The nanobody studied here covers a surface near the N-terminus of YoeB, a putative bacterial mRNA interferase. This surface consists of a β-strand and the two helices that follow it.

Target sequence: MKIVFNERAWQEYMFWVSNDKMIVKKINELIKDIIKDPYSGIGKPEKLKYDKKDLYSRRINLEHRLVYHIENNNLIITSCKYHYNKE

Starting nanobody: EVQLVESGGGLVQAGDSLRLSCTASGRTSSSDPMAWFRQAPGKEREFVSVIIQAVDFTDYADSVRGRFSISADSAKNTVYLQMNSLKPEDTAVYYCAVQTYSKVIIIREGEFFQHWGQGTQVTVSS

Predicted starting complex, target first:
Amino acid sequence: MKIVFNERAWQEYMFWVSNDKMIVKKINELIKDIIKDPYSGIGKPEKLKYDKKDLYSRRINLEHRLVYHIENNNLIITSCKYHYNKE
Amino acid sequence: EVQLVESGGGLVQAGDSLRLSCTASGRTSSSDPMAWFRQAPGKEREFVSVIIQAVDFTDYADSVRGRFSISADSAKNTVYLQMNSLKPEDTAVYYCAVQTYSKVIIIREGEFFQHWGQGTQVTVSS
Repeated sequence: MKIVFNERAWQEYMFWVSNDKMIVKKINELIKDIIKDPYSGIGKPEKLKYDKKDLYSRRINLEHRLVYHIENNNLIITSCKYHYNKE
Repeated sequence: EVQLVESGGGLVQAGDSLRLSCTASGRTSSSDPMAWFRQAPGKEREFVSVIIQAVDFTDYADSVRGRFSISADSAKNTVYLQMNSLKPEDTAVYYCAVQTYSKVIIIREGEFFQHWGQGTQVTVSS
């Protein structure tokens, strides 16, 4: 299985390196768990209701989610930062 | 230009250990994925292990998980592959590679790595 970060996800991942390394550790743990089983595991996997790509999320913490989908045996990570205010 | 030089290959017996080194020269970043791939005779090149220092991320192919360990020494611009409990199936040329930039980061596929070393031979006899 390939692991793909889109540009937004990569920029957010690098943001956490400079701002909170515990979040980085959690993201790494989630990625490894998703590779084992994309649809069950740690971080309370949930299917997101409003996207035709069958996007899933894993909880990083109360405020932030790792958002991803599986396409042709590729893990595609689309974001790893979520703002509380629902903008 | 980025250049990579592998070393540490050799002939060993099953059950032995080897440590491979890959020293990078030229401009690289701790956020650049660095990886080991290998190619056995008559087989396609396969992913072995990857490290991204900036995020402290490591990953392994299932065939080597638990036996191989990837690490880095940023002061020496060097990545290591510690290979323990070697098997005849591990016989291959081992290549170091780095992904210096793309708009999309793909860390298990060699086609997305721009710079490659010359390779170092590892031969494991039974």

Positions are numbered sequentially along each chain, without an antibody numbering scheme. All structures and binding outcomes here are computed, and none has been checked by experiment.

At the start, the binder's CDR3 pairs with the target strand through backbone hydrogen bonds from I105 to F5 and from I107 to I3. CDR2 lies against the helices, and CDR1 reaches the target's M14. Each variant mutates the working design, the best nanobody so far, and is compared with it.

## Variant 1: S31E and E109P

With S31E in CDR1 and E109P in CDR3, the variant comes out behind in the prediction. S31 rests on the target's M14 and E109 on its K2, but the variant has no reliable pose. Proline removes a negative charge beside the lysine and constrains the backbone, which may matter, though either mutation could be responsible.

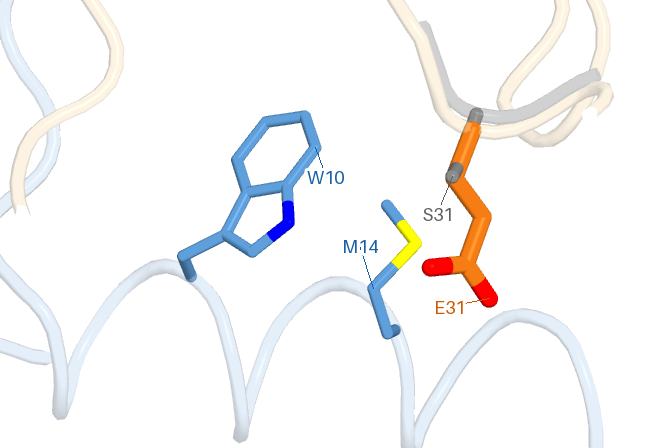
S31E is shown with target W10 and M14, with the old side chain in gray, the new one in orange and target residues in blue. In every panel, a dashed line is a polar contact in that particular model; the text counts only contacts that most of the models share.

## Variant 2: R108F

R108F, in CDR3, falls far behind. The arginine only grazes the target's M1 and I3, yet with phenylalanine the complex can no longer be modelled confidently. A rigid ring may fit poorly so close to the paired strands.

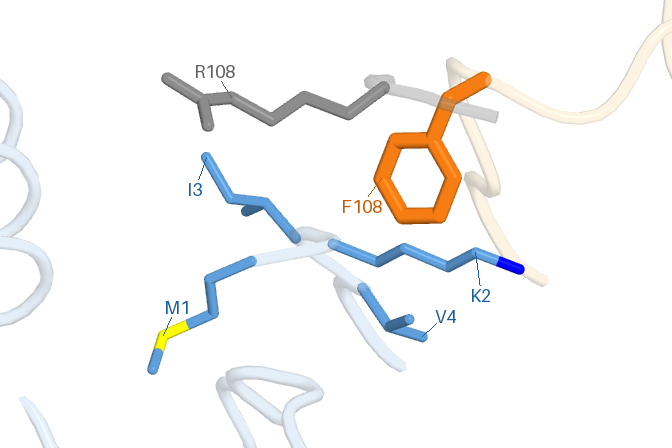
R108F is shown with target M1, K2, I3 and V4.

## Variant 3: F57Q and T58E

The CDR2 pair F57Q and T58E also finishes far behind. F57 packs against the target's N28 and I31, while T58 brushes its K32. No dependable pose remains. Losing a hydrophobic side chain beside I31 is a plausible cause, but the two mutations cannot be separated.

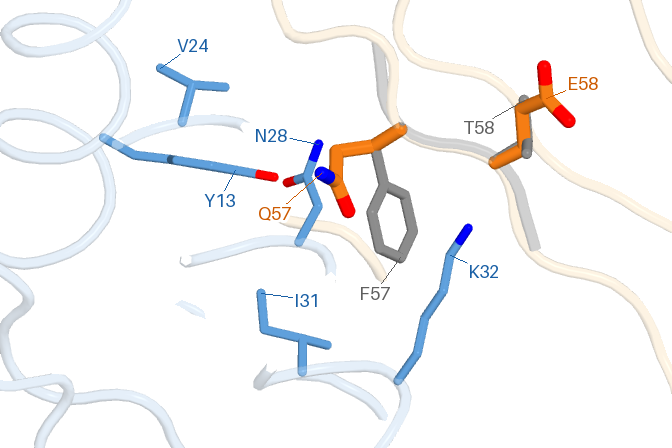
F57Q and T58E, laid onto the earlier pose, are shown with target Y13, V24, N28, I31 and K32.

## Variant 4: Y101P and I105V

Y101P and I105V, both in CDR3, come out ahead in the prediction and enter the working design. Y101 has no steady contact, whereas P101 packs against the target's W10. V105 keeps the backbone bond to the target's F5 and the packing on F5 and W10. Proline rings stack well on aromatic faces and valine suits a strand, so both may contribute.

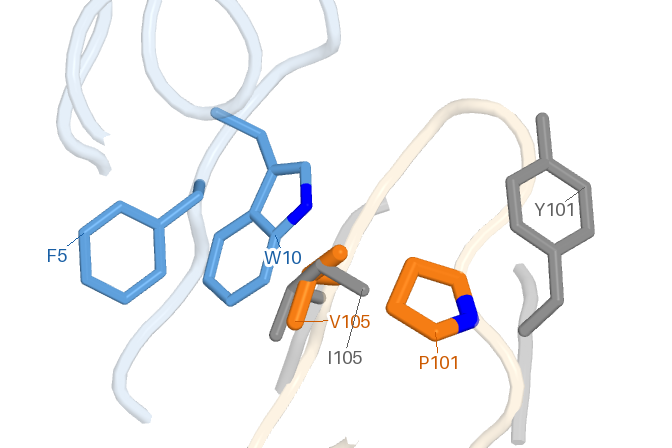
I105V and Y101P are shown with target F5 and W10.

## Variant 5: S31M, D56W, D59N and R108P

Combining S31M, D56W, D59N and R108P puts the design far behind, with no trustworthy pose. In the working design, S31 touches the target's M14, D56 makes a backbone hydrogen bond with N28, and D59 skims I3 and I35. R108 now bonds to the target's M1 backbone and packs on K2 and I3. A bulky tryptophan or a proline beside the paired strands could each be disruptive, but no single culprit emerges.

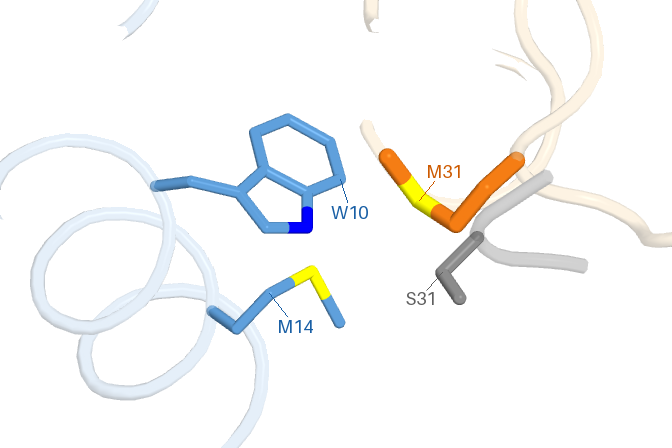
S31M is shown with target W10 and M14.

## Variant 6: V55A

V55A, in CDR2, moves ahead and is kept. Valine packs on the target's Y13, V17 and V24, while alanine retains only Y13, along with the backbone bond to N28. The binder's A54 gains a backbone bond to the target's K21, although D56 loses its bond to N28 and F57 its contact with I31. The smaller side chain probably lets the loop settle differently against the helices, so less packing need not mean a poorer design.

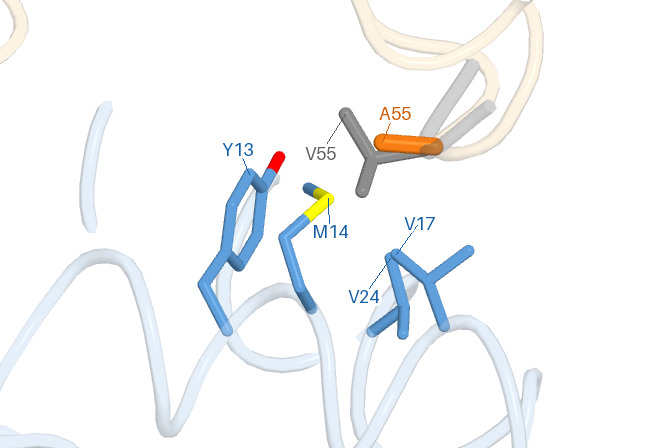
V55A is shown with target Y13, M14, V17 and V24.

## Variant 7: K103R and V104I

The prediction is about level for K103R with V104I, so neither CDR3 mutation is kept. Lysine already packs on the target's E7, and arginine adds a salt bridge and a backbone bond there. Either residue at 104 only skims the target's V4, F5 and N6. An exposed salt bridge competes with water, which may explain the lack of gain.

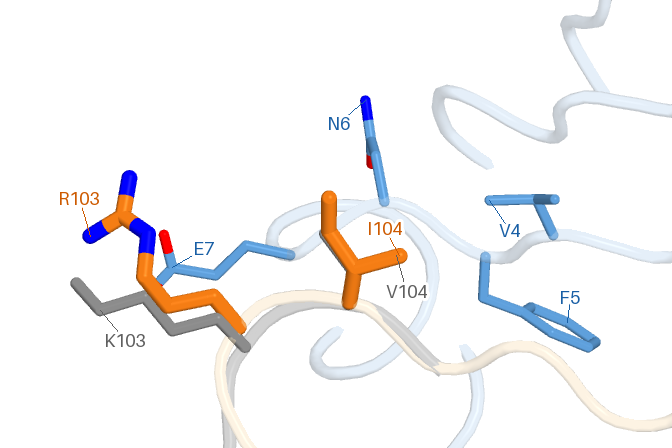
K103R and V104I are shown with target V4, F5, N6 and E7.

## Variant 8: I106V and E109D

I106V and E109D together come out ahead, and both join the working design. V106 packs on the target's V4 as isoleucine does. D109 keeps the contact with the target's K2 and adds a salt bridge, perhaps because the shorter acid places its charge better. In CDR2, D56 regains its bond to N28 and F57 its packing on I31, so the benefit may be spread across the interface.

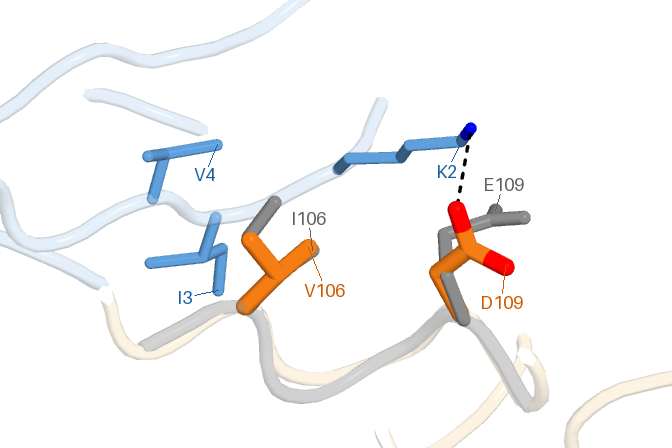
I106V and E109D are shown with target K2, I3 and V4.

## Variant 9: D32Y, M34I, T100R and R108G

The set D32Y, M34I, T100R and R108G pulls ahead and is carried forward whole. Binder positions 32, 34 and 100 have no steady target contact before or after. Glycine at 108 gives up the hydrogen bond to the target's M1 and merely brushes K2. Meanwhile, the binder's P33 begins to pack on the target's W10. The mutations may reshape the loops indirectly, but the contacts do not show which one helps.

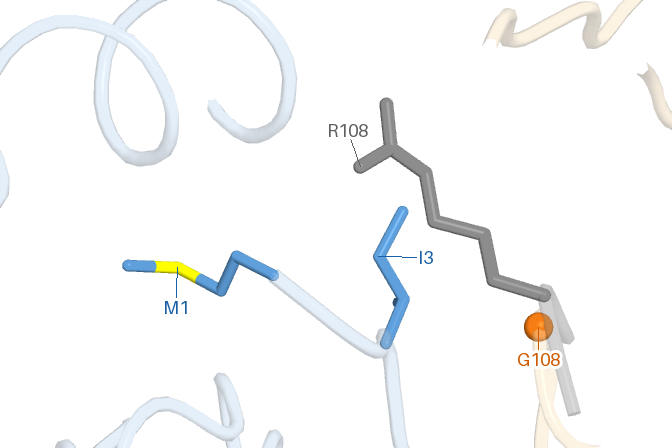
R108G is shown with target M1 and I3.

## Variant 10: S31R and F57M

S31R with F57M roughly ties with the working design, which stays as it is. S31 now only grazes the target's W10 and M14, whereas arginine packs on M14 and hydrogen-bonds to S18. Methionine at 57 keeps the contact with N28 but loses phenylalanine's packing on I3 and I31. The gain and loss may cancel, or both may be small.

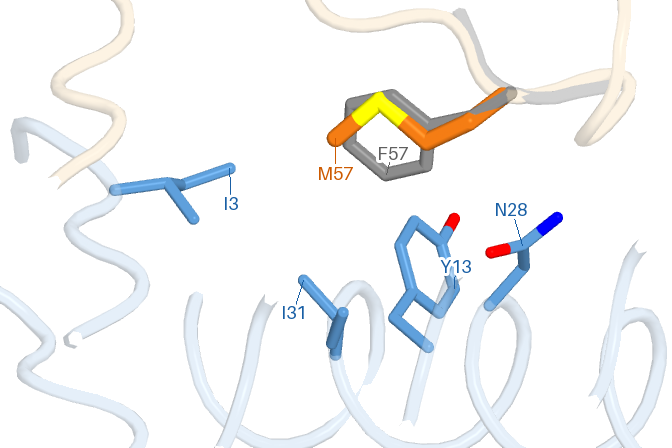
F57M is shown with target I3, Y13, N28 and I31.

## Variant 11: I52L and G108Y

I52L, in CDR2, and G108Y land far behind in the prediction. Leucine still packs on the target's W10, and tyrosine adds packing on K2 and I3. The binder also gains contacts with the target's K32 and E7, while D56 loses its bond to N28. These contacts do not explain so large a drop. The earlier R108F result casts suspicion on the aromatic ring, without clearing I52L.

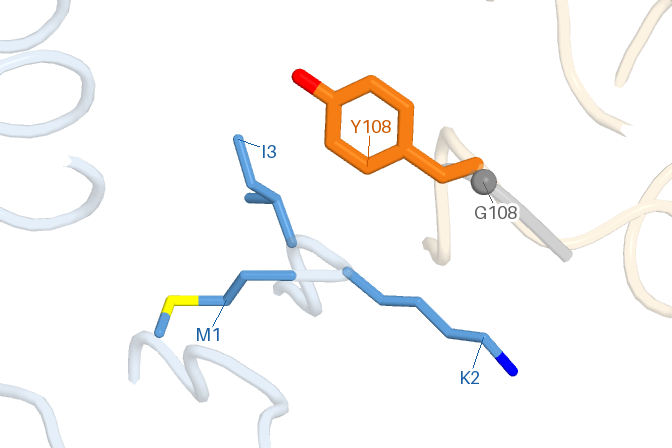
G108Y is shown with target M1, K2 and I3.

## Variant 12: S31Y

S31Y makes no real difference and is set aside. Tyrosine packs on the target's M14 and V17, where serine has only glancing contacts. Covering this edge of the site seems to add little.

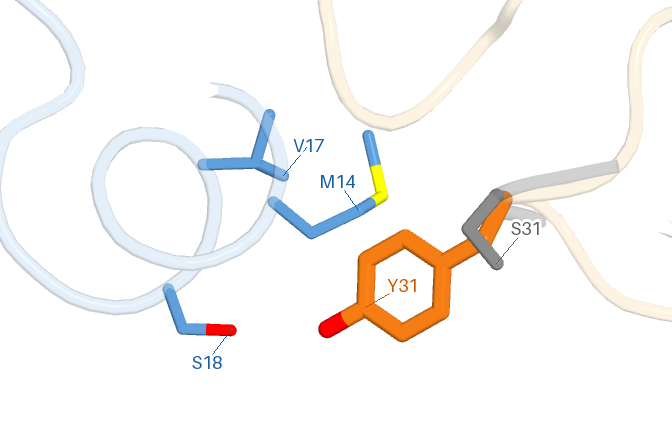
S31Y is shown with target M14, V17 and S18.

## Variant 13: S31G and V104A

Trimming two side chains with S31G and V104A leaves the prediction about even, and the working design stands. Glycine skims the target's W10 and M14 just as serine does. Alanine packs on the target's N6, which valine only grazes. Neither original side chain appears essential.

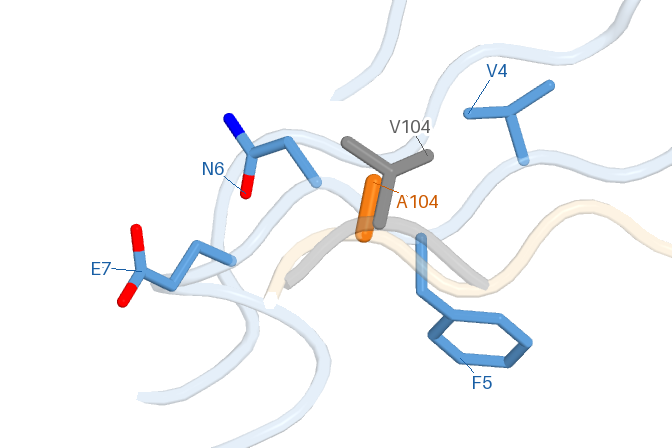
V104A is shown with target V4, F5, N6 and E7.

## Variant 14: I52D

With I52D alone, the design drops far behind. Isoleucine packs on the target's W10, but the aspartate variant adopts a different pose, with D52 forming a salt bridge to the target's K2. Burying a charge against tryptophan is probably too costly for the original arrangement to hold.

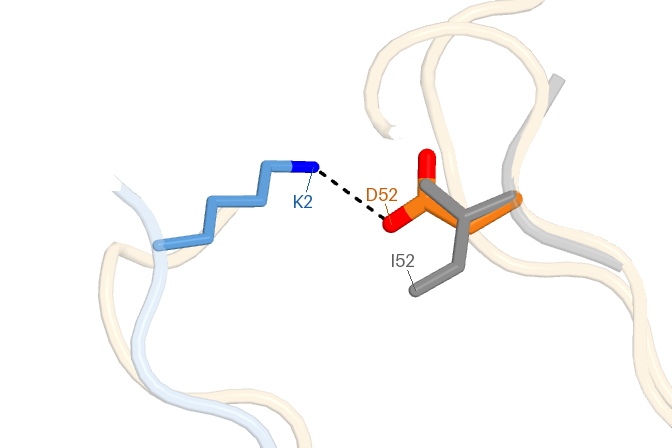
I52D is shown with target K2, with the old binder laid onto the new pose.

## Variant 15: K103S

K103S comes out level and is not adopted. Serine trades lysine's packing on the target's E7 for a backbone-to-backbone hydrogen bond with it. A positive charge seems unnecessary here.

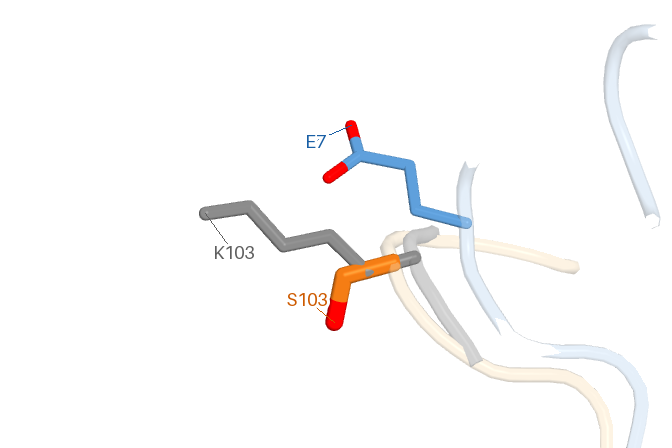
K103S is shown with target E7.

## Variant 16: K103H and V106I

K103H and V106I finish neither ahead nor behind, so the working design is unchanged. Histidine, like serine, replaces packing on the target's E7 with a backbone bond. Isoleucine packs on the target's V4 just as valine does. Its apparent neutrality hints that E109D mattered more in variant 8.

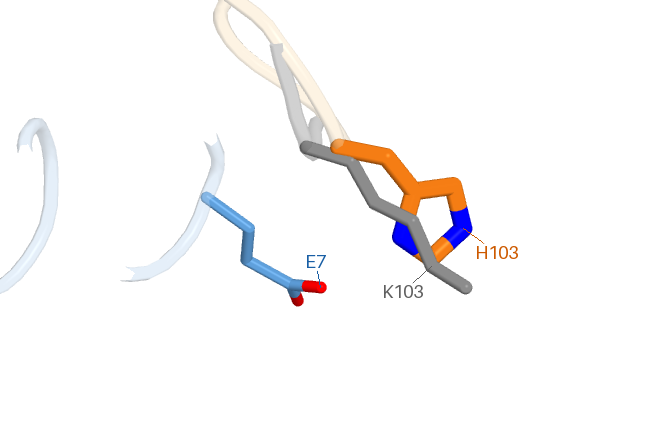
K103H is shown with target E7.

## Variant 17: A55V, F57N, P101Y and K103L

A55V, F57N, P101Y and K103L leave the design far behind, without a convincing pose. The replaced residues contact the target's Y13 and N28 (A55), I3, N28 and I31 (F57), W10 (P101) and E7 (K103). Two mutations reverse changes from earlier gains, and F57N again puts a polar group by a hydrophobic patch. Their separate effects are unknown.

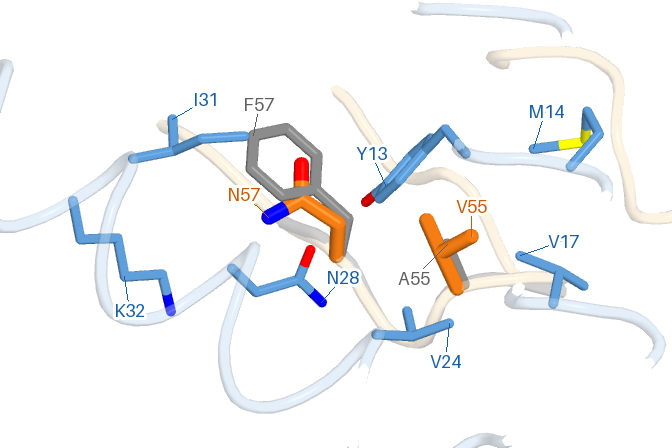
A55V and F57N, laid onto the earlier pose, are shown with target Y13, M14, V17, V24, N28, I31 and K32.

## The final design and the target's preferences

The best design is variant 9, which carries D32Y, M34I, V55A, T100R, Y101P, I105V, I106V, R108G and E109D. It comes out far ahead of the start in the prediction, with a confidently modelled interface.

Final nanobody: EVQLVESGGGLVQAGDSLRLSCTASGRTSSSYPIAWFRQAPGKEREFVSVIIQAADFTDYADSVRGRFSISADSAKNTVYLQMNSLKPEDTAVYYCAVQRPSKVVVIGDGEFFQHWGQGTQVTVSS

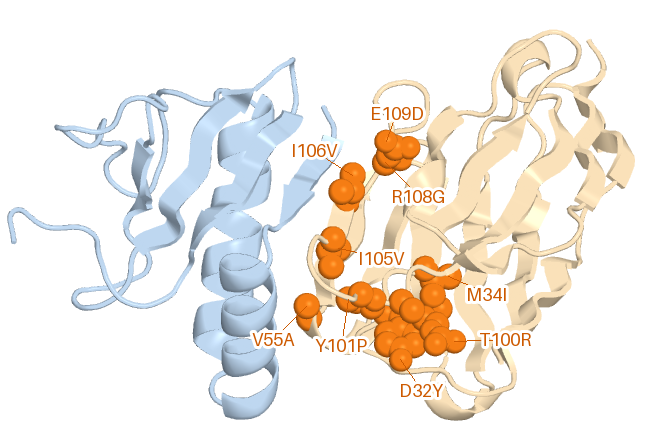
The final complex is shown with the target in pale blue, the binder in pale orange and side chains that differ from the start as orange spheres.

The predictions favor a CDR3 whose backbone pairs with the target's I3 and F5, with β-branched hydrophobic residues at binder positions 105 to 107. They also favor nonpolar side chains around the target's W10, supplied by P33, I52, P101 and V105.

In CDR2, a small residue at 55 fares best, with the backbone of 54 to 56 bonding to the target's K21 and N28. Position 57 appears to want a hydrophobic side chain, with phenylalanine reaching the target's I3 and I31. At the end of the CDR3 strand, the best design has glycine at 108 and an aspartate at 109 facing the target's K2.

Binder positions 31, 103 and 104 accept several side chains, and extra contacts there bring no predicted gain. The clearest things to avoid are an acid at 52 and an aromatic ring at 108. Polar residues at 57 and proline at 108 or 109 are also suspect, though they appear only alongside other mutations.